Scientist: Which surface of the target does this nanobody cover?

Colleague: It covers a patch of helices and adjoining loops on a DNA binding HTH domain-containing protein from a Gammaproteobacteria bacterium. The structures are models, and every effect on binding is a computed estimate that no experiment has checked.

Scientist: The target sequence is: MSKVVPPVPTVAEFPINFKQSVQDYEVGLIKNALAASQFNQKKTAEALGVTYHQLRGLLKKYDLLDND

The starting nanobody is: QVQLQESGGGLVQAGGSLRLSCAASGSSISGKISGWYRQAPGKQRELVAAIFGRDSTLYANSVKGRFTISRDNAANTVYLQMNSLKPEDTAVYYCNVLIPEGEYYSRVYWGQGTQVTVSS

This is the structural model for those sequences.
């Protein structure tokens, strides 16, 4: 059984950086989907429910793929 | 022609250590997504560790705390340091790298694998 995604921070964990927290979660999903797909980007996009072009945009946004 | 060559496998006693190397030629691996996967007889190839841009990493739960992925950009080589080895780690270990090929495509390259055997 897959581990449930961690819940949002408790009251004692605030304040947080909202934008950074959402970005960290997105990055985590992308990394795990890539690894599960053995880095095949089309399969990764399918696993995430996004288009290939959307995935490539996310990879560039988060510096997960060398742009040159 | 991109080629990956693994080395550093062998026979080791449980509790021992090995360091695997994946030397790349034909393209730079600096900043590129790279990983180590392993396949035991009768099993599917599974993730061991991955390294991404900005050297962020991901590990399989079964190896967390025992294995470390790293790279040396000057040597164009990815490493897997394996400590506290267990018989369950016995497998062929493969490295792979995602390399851009043109504006719109990337290709995954694989090495031929190196055998790691951990005896009890």
């Amino acid at each position: 059984m897959s581990k449930v995604v961690p819940p949002v921070p408790t009251v004692a964990e605030f304040p947080i950086n909202f934008k950074q927290s959402v970005q960290d979660y997105e990055v985590g999903l992308i990394k795990n989907a890539l690894a599960a797909s053995q880095f095949n980007q089309k399969k990764t996009a399918e696993a995430l429910g996004v288009t290939y072009h959307q995935l490539r945009g996310l990879l560039k946004k988060y510096d997960l793929l060398d742009n040159d | 022609q991109v080629q990956l060559q693994e080395s550093g496998g062998g026979l080791v006693q449980a509790g021992g250590s090995l360091r695997l190397s994946c030397a790349a030629s034909g393209s730079s691996i600096s900043g590129k997504i790279s990983g180590w996967y392993r396949q035991a007889p009768g099993k599917q190839r599974e993730l061991v560790a991955a390294i991404f841009g900005r050297d962020s990493t991901l590990y399989a739960n079964s190896v967390k705390g025992r294995f470390t992925i790293s790279r040396d950009n000057a040597a164009n080589t990815v490493y897997l340091q394996m400590n506290s080895l267990k018989p369950e780690d016995t497998a062929v270990y493969y490295c792979n790298v995602l390399i851009p090929e043109g504006e719109y495509y990337s290709r995954v390259y694989w090495g031929q694998g190196t055998q790691v055997t951990v005896s009890s």

Numbering runs sequentially along each chain, without an antibody scheme. The opening round makes the binder replacements L98R and S106H in CDR3. What do the original residues touch?

Colleague: Leu98 rests against target Gln41 and Leu65, and Ser106 hydrogen-bonds to target Arg56. The pair scores far below the start, which remains the baseline. No reliable binding pose emerges, so contacts cannot explain the loss, though arginine may be unwelcome near a hydrophobic leucine.

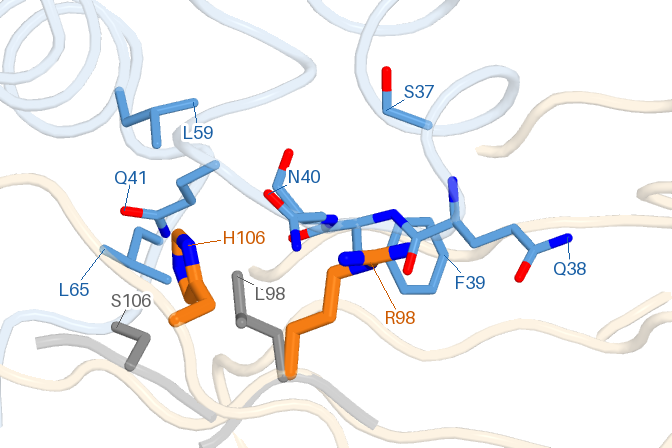
L98R and S106H laid onto the earlier pose near target Gln41 and Leu65, with old side chains gray, new ones orange and target residues blue. These views use one predicted model apiece and draw its polar contacts as dashes; the text counts only contacts that most of the models share.

Scientist: What about F52I and T57Q in CDR2?

Colleague: Phe52 lies against target Lys31, Leu34 and Leu64, while Thr57 grazes that lysine. These replacements are predicted to destabilize the complex greatly. The binder has no convincing placement, perhaps because isoleucine cannot cover the patch as a flat ring does.

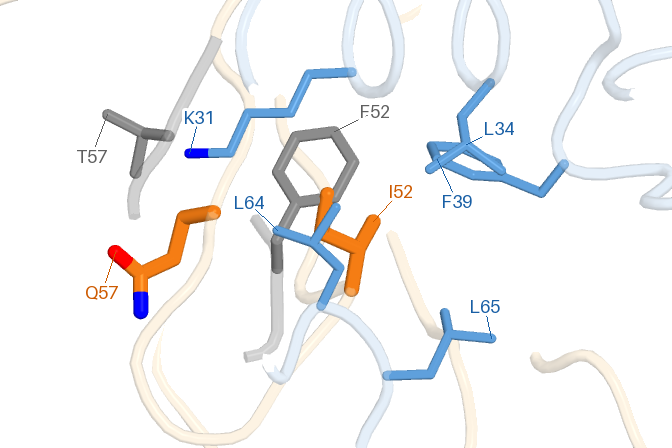
F52I and T57Q beside target Lys31, Leu34 and Leu64.

Scientist: And S30R, F52M and Y104W together?

Colleague: Ser30 skims target Asp66, Phe52 covers the same patch, and the Tyr104 backbone hydrogen-bonds to target Tyr52. The variant comes out far behind in the prediction, again without a dependable pose. Both rounds that remove Phe52 suggest its ring matters, but neither isolates it.

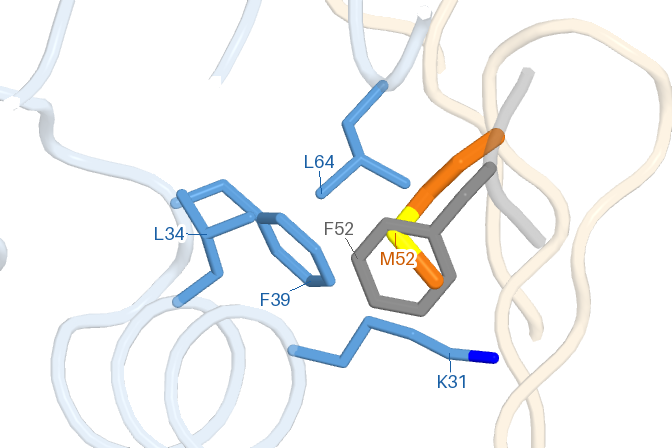
F52M among target Lys31, Leu34, Phe39 and Leu64.

Scientist: How do P100N and Y105Q fare in CDR3?

Colleague: Pro100 has no lasting target contact, and Tyr105 only brushes target Tyr52. The pair is predicted to stabilize the complex and becomes the baseline. Asn100 hydrogen-bonds to target Gln41, while Gln105 stays peripheral. Binder Tyr104 trades its backbone bond for contact with target His53. The new amide pairing plausibly contributes, as might freeing the loop from proline.

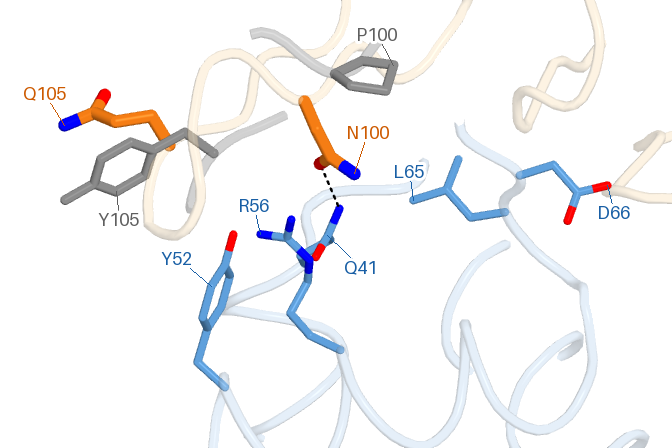
P100N and Y105Q near target Gln41, Tyr52 and Arg56.

Scientist: What happens with S56Y, T57W and Y104W?

Colleague: Ser56 hydrogen-bonds to target Lys31, Thr57 grazes it, and Tyr104 leans on target His53. The combination is expected to hurt. Tyr56 meets the lysine without that bond, Trp57 finds no steady partner, and Trp104 lies against target Arg56. Backbone bonds from binder Gly31 to target Asp66 and binder Gly53 to target Leu64 disappear, which may outweigh the added packing.

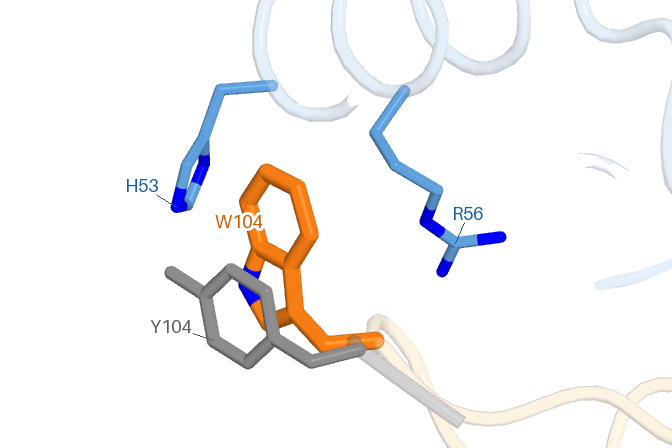
Y104W near target His53 and Arg56, with the old binder laid onto the new pose.

Scientist: What do A50E and Y104F do?

Colleague: Ala50 in CDR2 sits against target Phe39, and Tyr104 against target His53. This round scores far below the baseline and yields no trustworthy pose. Forcing a carboxylate against a nonpolar ring is the likelier cause, although the replacements are not separated.

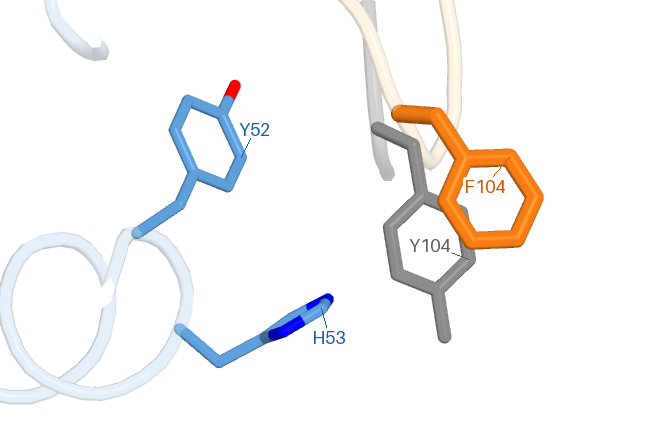
Y104F laid onto the earlier pose beside target Tyr52 and His53.

Scientist: How about G31Y, L98I and Y104N?

Colleague: Gly31 in CDR1 bonds backbone to backbone with target Asp66, Leu98 contacts target Gln41, and Tyr104 meets target His53. The prediction puts this variant far behind. Ile98 adds contact with target Phe39, but Tyr31 loses the backbone bond and Asn104 hardly engages. Binder Gly53 loses its bond to target Leu64, and binder Arg54 its salt bridge to target Asp63, suggesting a poorer fit along that loop.

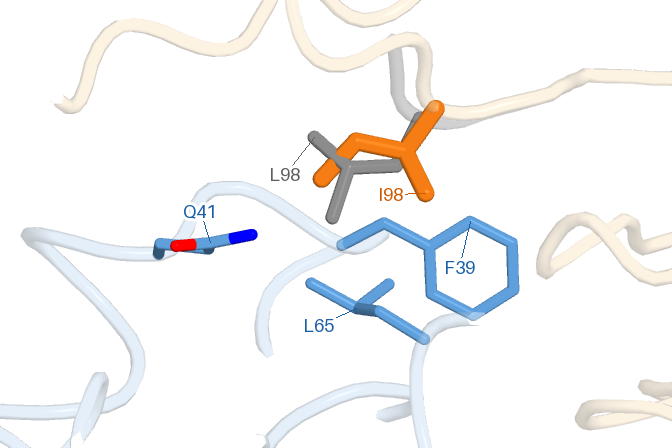
L98I with target Phe39, Gln41 and Leu65.

Scientist: And S56D with Q105G?

Colleague: Ser56 hydrogen-bonds to target Lys31, and Gln105 skims target Tyr52. The pair scores about level with the baseline and is not kept. Asp56 forms a salt bridge with the lysine and Gly105 has no steady contact, while binder Gly31 loses its backbone bond. Gains and losses may cancel, and exposed salt bridges often add little because water competes for both charges.

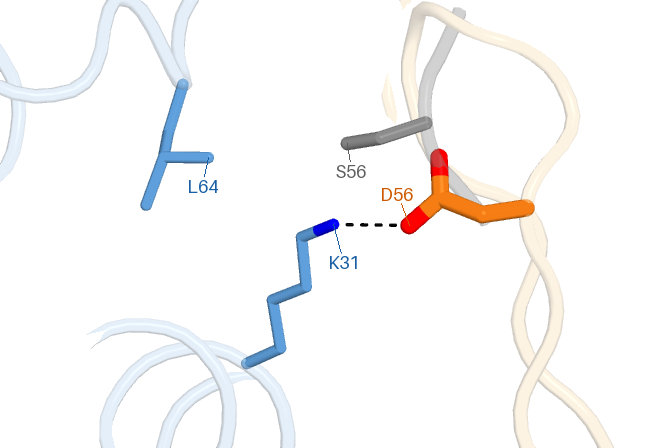
S56D near target Lys31 and Leu64.

Scientist: What comes of S30N, G102V and V108F?

Colleague: Ser30 and Gly102 lightly touch target Asp66 and Arg56 respectively, and Val108 in CDR3 adjoins target Phe39. The set is expected to hurt badly. Asn30 and Val102 offer little contact. Phe108 still reaches the target ring, but binder framework residue Tyr37 loses its contacts with target Ala35, Gln38 and Phe39. The larger side chain may crowd it out.

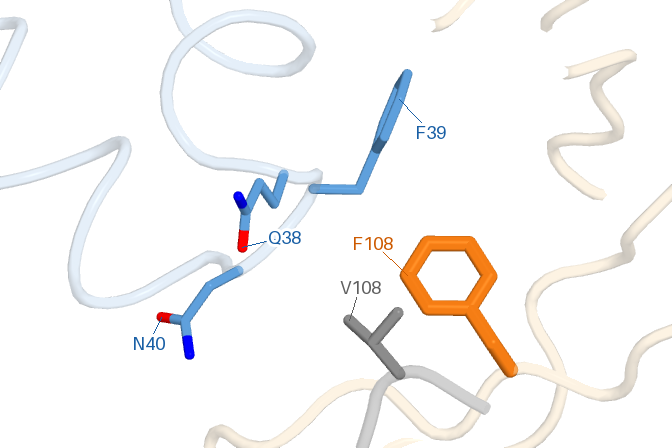
V108F beside target Gln38, Phe39 and Asn40.

Scientist: Where do G35W, R54L and Y104S land?

Colleague: Gly35 in CDR1 is just within reach of target Phe39, Arg54 pairs with target Asp63, and Tyr104 contacts target His53. The prediction is essentially unchanged, so the baseline stays. Trp35 presses on the target phenylalanine, Leu54 keeps contact without the salt bridge, and Ser104 touches little. Binder Tyr37 again disengages, but new packing around target Phe39 may compensate.

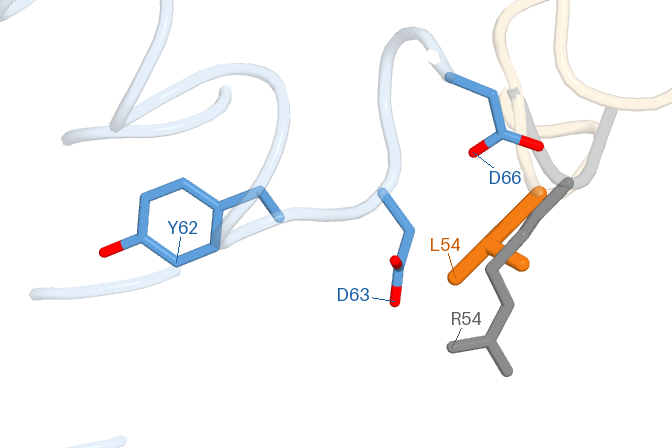
R54L near target Tyr62, Asp63 and Asp66.

Scientist: What does S34A do alone?

Colleague: Binder Ser34 in CDR1 only grazes target Phe39. Alanine scores above the baseline and is carried forward. Its own contact remains marginal, but binder Lys32 and Leu98 now reach target Leu65, and Leu98 also meets target Phe39. The benefit looks indirect, perhaps from a better seating of the loops.

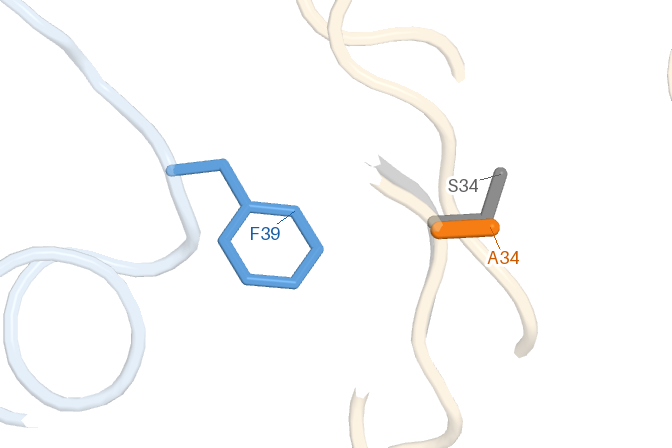
S34A beside target Phe39.

Scientist: And T57I, L58I and N96G?

Colleague: Thr57 brushes target Lys31, Leu58 spans target Lys31 and Asn32, and Asn96 in CDR3 borders target Phe39. Together they are predicted to destabilize the complex severely. Ile57 has no stable contact, Ile58 retains only the lysine, and Gly96 scarcely reaches the ring. Thinner packing at both sites is a likely reason.

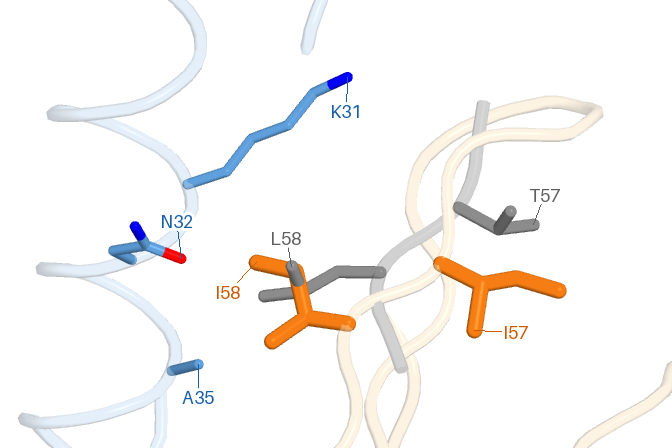
L58I and T57I near target Lys31, Asn32 and Ala35.

Scientist: How do G31N, E101Y and E103F compare?

Colleague: Gly31 has its backbone bond to target Asp66. In CDR3, Glu101 has no regular partner, and the Glu103 backbone bonds to target Arg56. This variant comes out ahead in the prediction and becomes the baseline. Asn31 keeps its bond and adds packing against the aspartate, while Tyr101 remains unengaged. Phe103 lies against target Tyr52, His53 and Arg56, with backbone bonds to the tyrosine and arginine. A ring probably suits those flat side chains, though the credit cannot be divided.

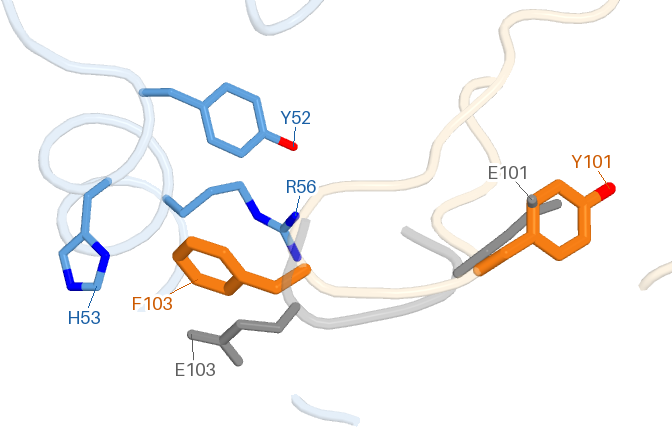
E103F and E101Y with target Tyr52, His53 and Arg56.

Scientist: What about I33L, S56A and N96H?

Colleague: Ile33 in CDR1 nestles among target Phe39, Leu64 and Leu65. Ser56 bonds to target Lys31, and Asn96 flanks target Phe39. The round scores far below the baseline, with no credible pose. Alanine cannot make serine's side-chain bond, and the other replacements may disturb the fit around the ring.

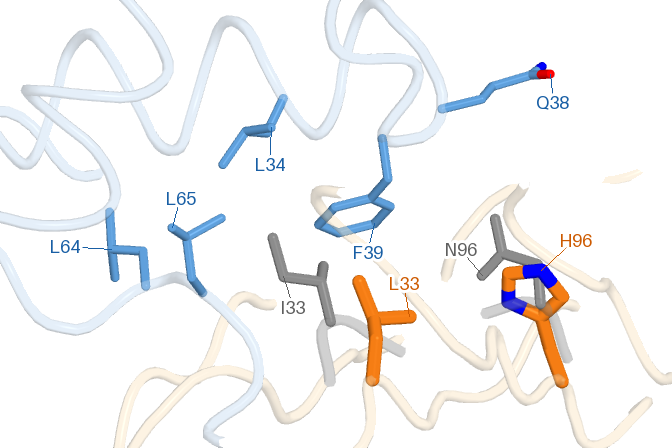
I33L and N96H near target Phe39, Leu64 and Leu65.

Scientist: What follows from L98S, F103E and V108T?

Colleague: Leu98 touches target Gln41, Phe103 covers target Tyr52, His53 and Arg56, and Val108 meets target Phe39. These replacements are expected to hurt. Ser98 gains hydrogen bonds to target Gln41 and the Phe39 backbone, and Thr108 contacts target Phe39 and Asn40. Glu103 keeps only its backbone bond to the arginine, so the new polar contacts may not repay the lost aromatic packing.

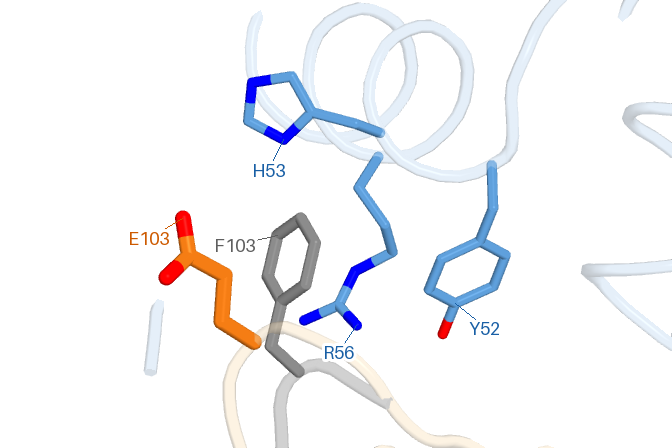
F103E beside target Tyr52, His53 and Arg56.

Scientist: And G35S, N96R and G102A?

Colleague: Gly35 skims target Phe39, Asn96 rests against it, and Gly102 grazes target Arg56. The variant falls far behind in the prediction and cannot be placed reliably. A long, charged arginine beside the target phenylalanine is a plausible cause.

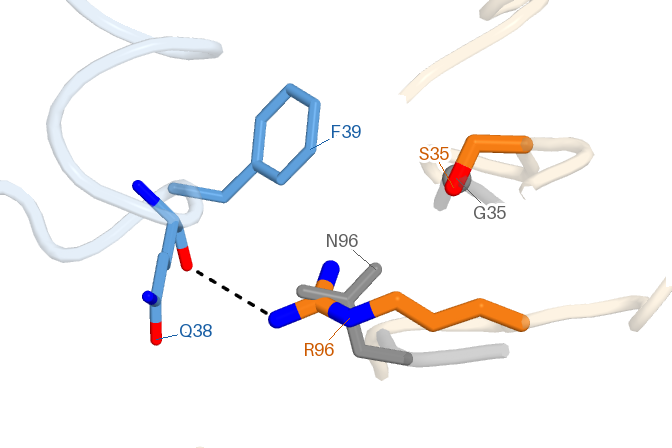
N96R and G35S near target Gln38 and Phe39.

Scientist: How do N31F, G53P and G102Y fare?

Colleague: Asn31 and Gly53 make backbone bonds to target Asp66 and Leu64 respectively, and Gly102 brushes target Arg56. The set scores below the baseline. Tyr102 gains a backbone bond to that arginine and reaches target Lys60 and Leu65, but both earlier bonds vanish, which may cost more. Proline, notably, has no backbone NH to donate.

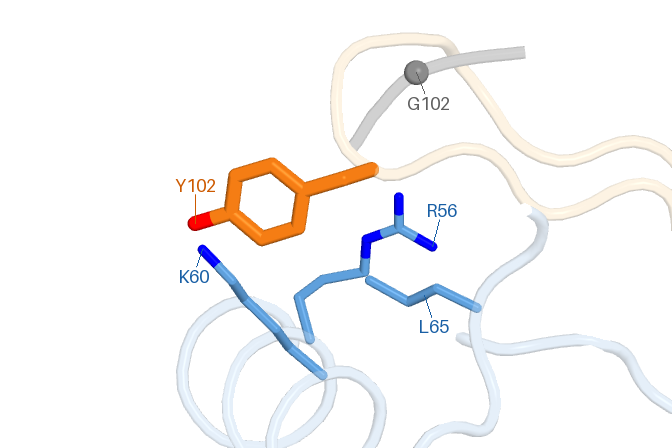
G102Y near target Arg56, Lys60 and Leu65, with the old binder laid onto the new pose.

Scientist: What does I33K do by itself?

Colleague: Ile33 contacts target Phe39, Leu64 and Leu65. Lysine is predicted to destabilize the complex greatly, and no reliable pose remains. Burying a charge among those nonpolar side chains is probably too costly.

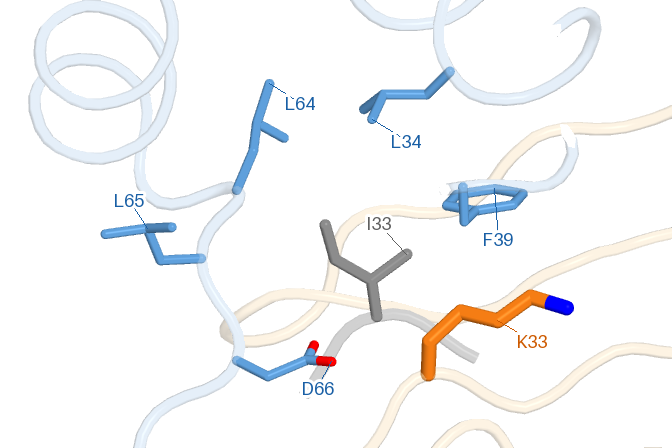
I33K among target Phe39, Leu64 and Leu65.

Scientist: And I33W?

Colleague: It replaces the same isoleucine in that hydrophobic cluster, and it too scores far below the baseline. Trp33 keeps those partners, adds target Leu34 and bonds to the target Leu64 backbone. However, the pose shifts, separating binder Asn31 from target Asp66 and binder Tyr37 from target Phe39. Tryptophan seems too large to fit without displacing its neighbors.

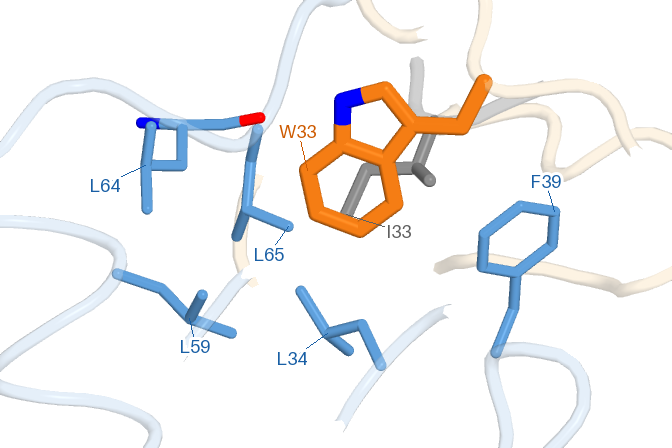
I33W among target Leu34, Phe39, Leu64 and Leu65.

Scientist: Which design is best overall?

Colleague: The one carrying G31N, S34A, P100N, E101Y, E103F and Y105Q. It comes out far ahead of the start in the prediction, with a confidently modeled interface.

Its sequence is: QVQLQESGGGLVQAGGSLRLSCAASGSSISNKIAGWYRQAPGKQRELVAAIFGRDSTLYANSVKGRFTISRDNAANTVYLQMNSLKPEDTAVYYCNVLINYGFYQSRVYWGQGTQVTVSS

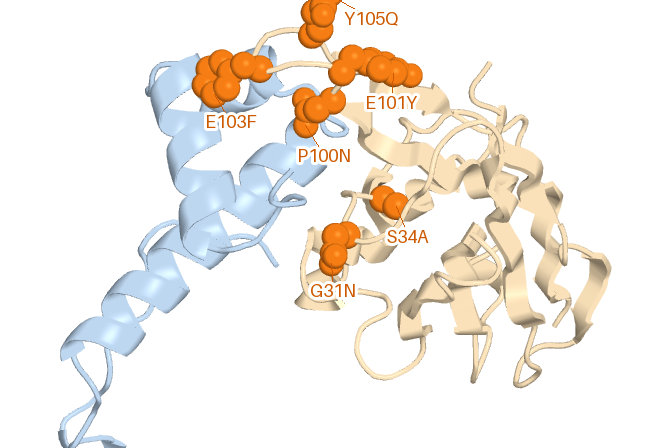
The final complex, with the target pale blue, the binder pale orange and side chains that differ from the start as orange spheres.

Scientist: So what does this target want from a binder?

Colleague: The predictions favor a snug, uncharged fit around target Phe39, Leu64 and Leu65. Binder Ile33 is the clearest case, calling for a medium-sized hydrophobic side chain. Around it, the favored binder has aromatic Tyr37 and Phe52, small Ala34 and Ala50, and compact Asn96 and Val108.

At the edges, the predictions favor backbone bonds from binder positions 31 and 53 to target Asp66 and Leu64, an amide at 100 facing target Gln41, and a ring at 103 over target Tyr52, His53 and Arg56. Most of these preferences are inferred from combined replacements. The models argue against placing charge in the hydrophobic center, removing the packing around target Phe39, or adding bulk that breaks those backbone bonds.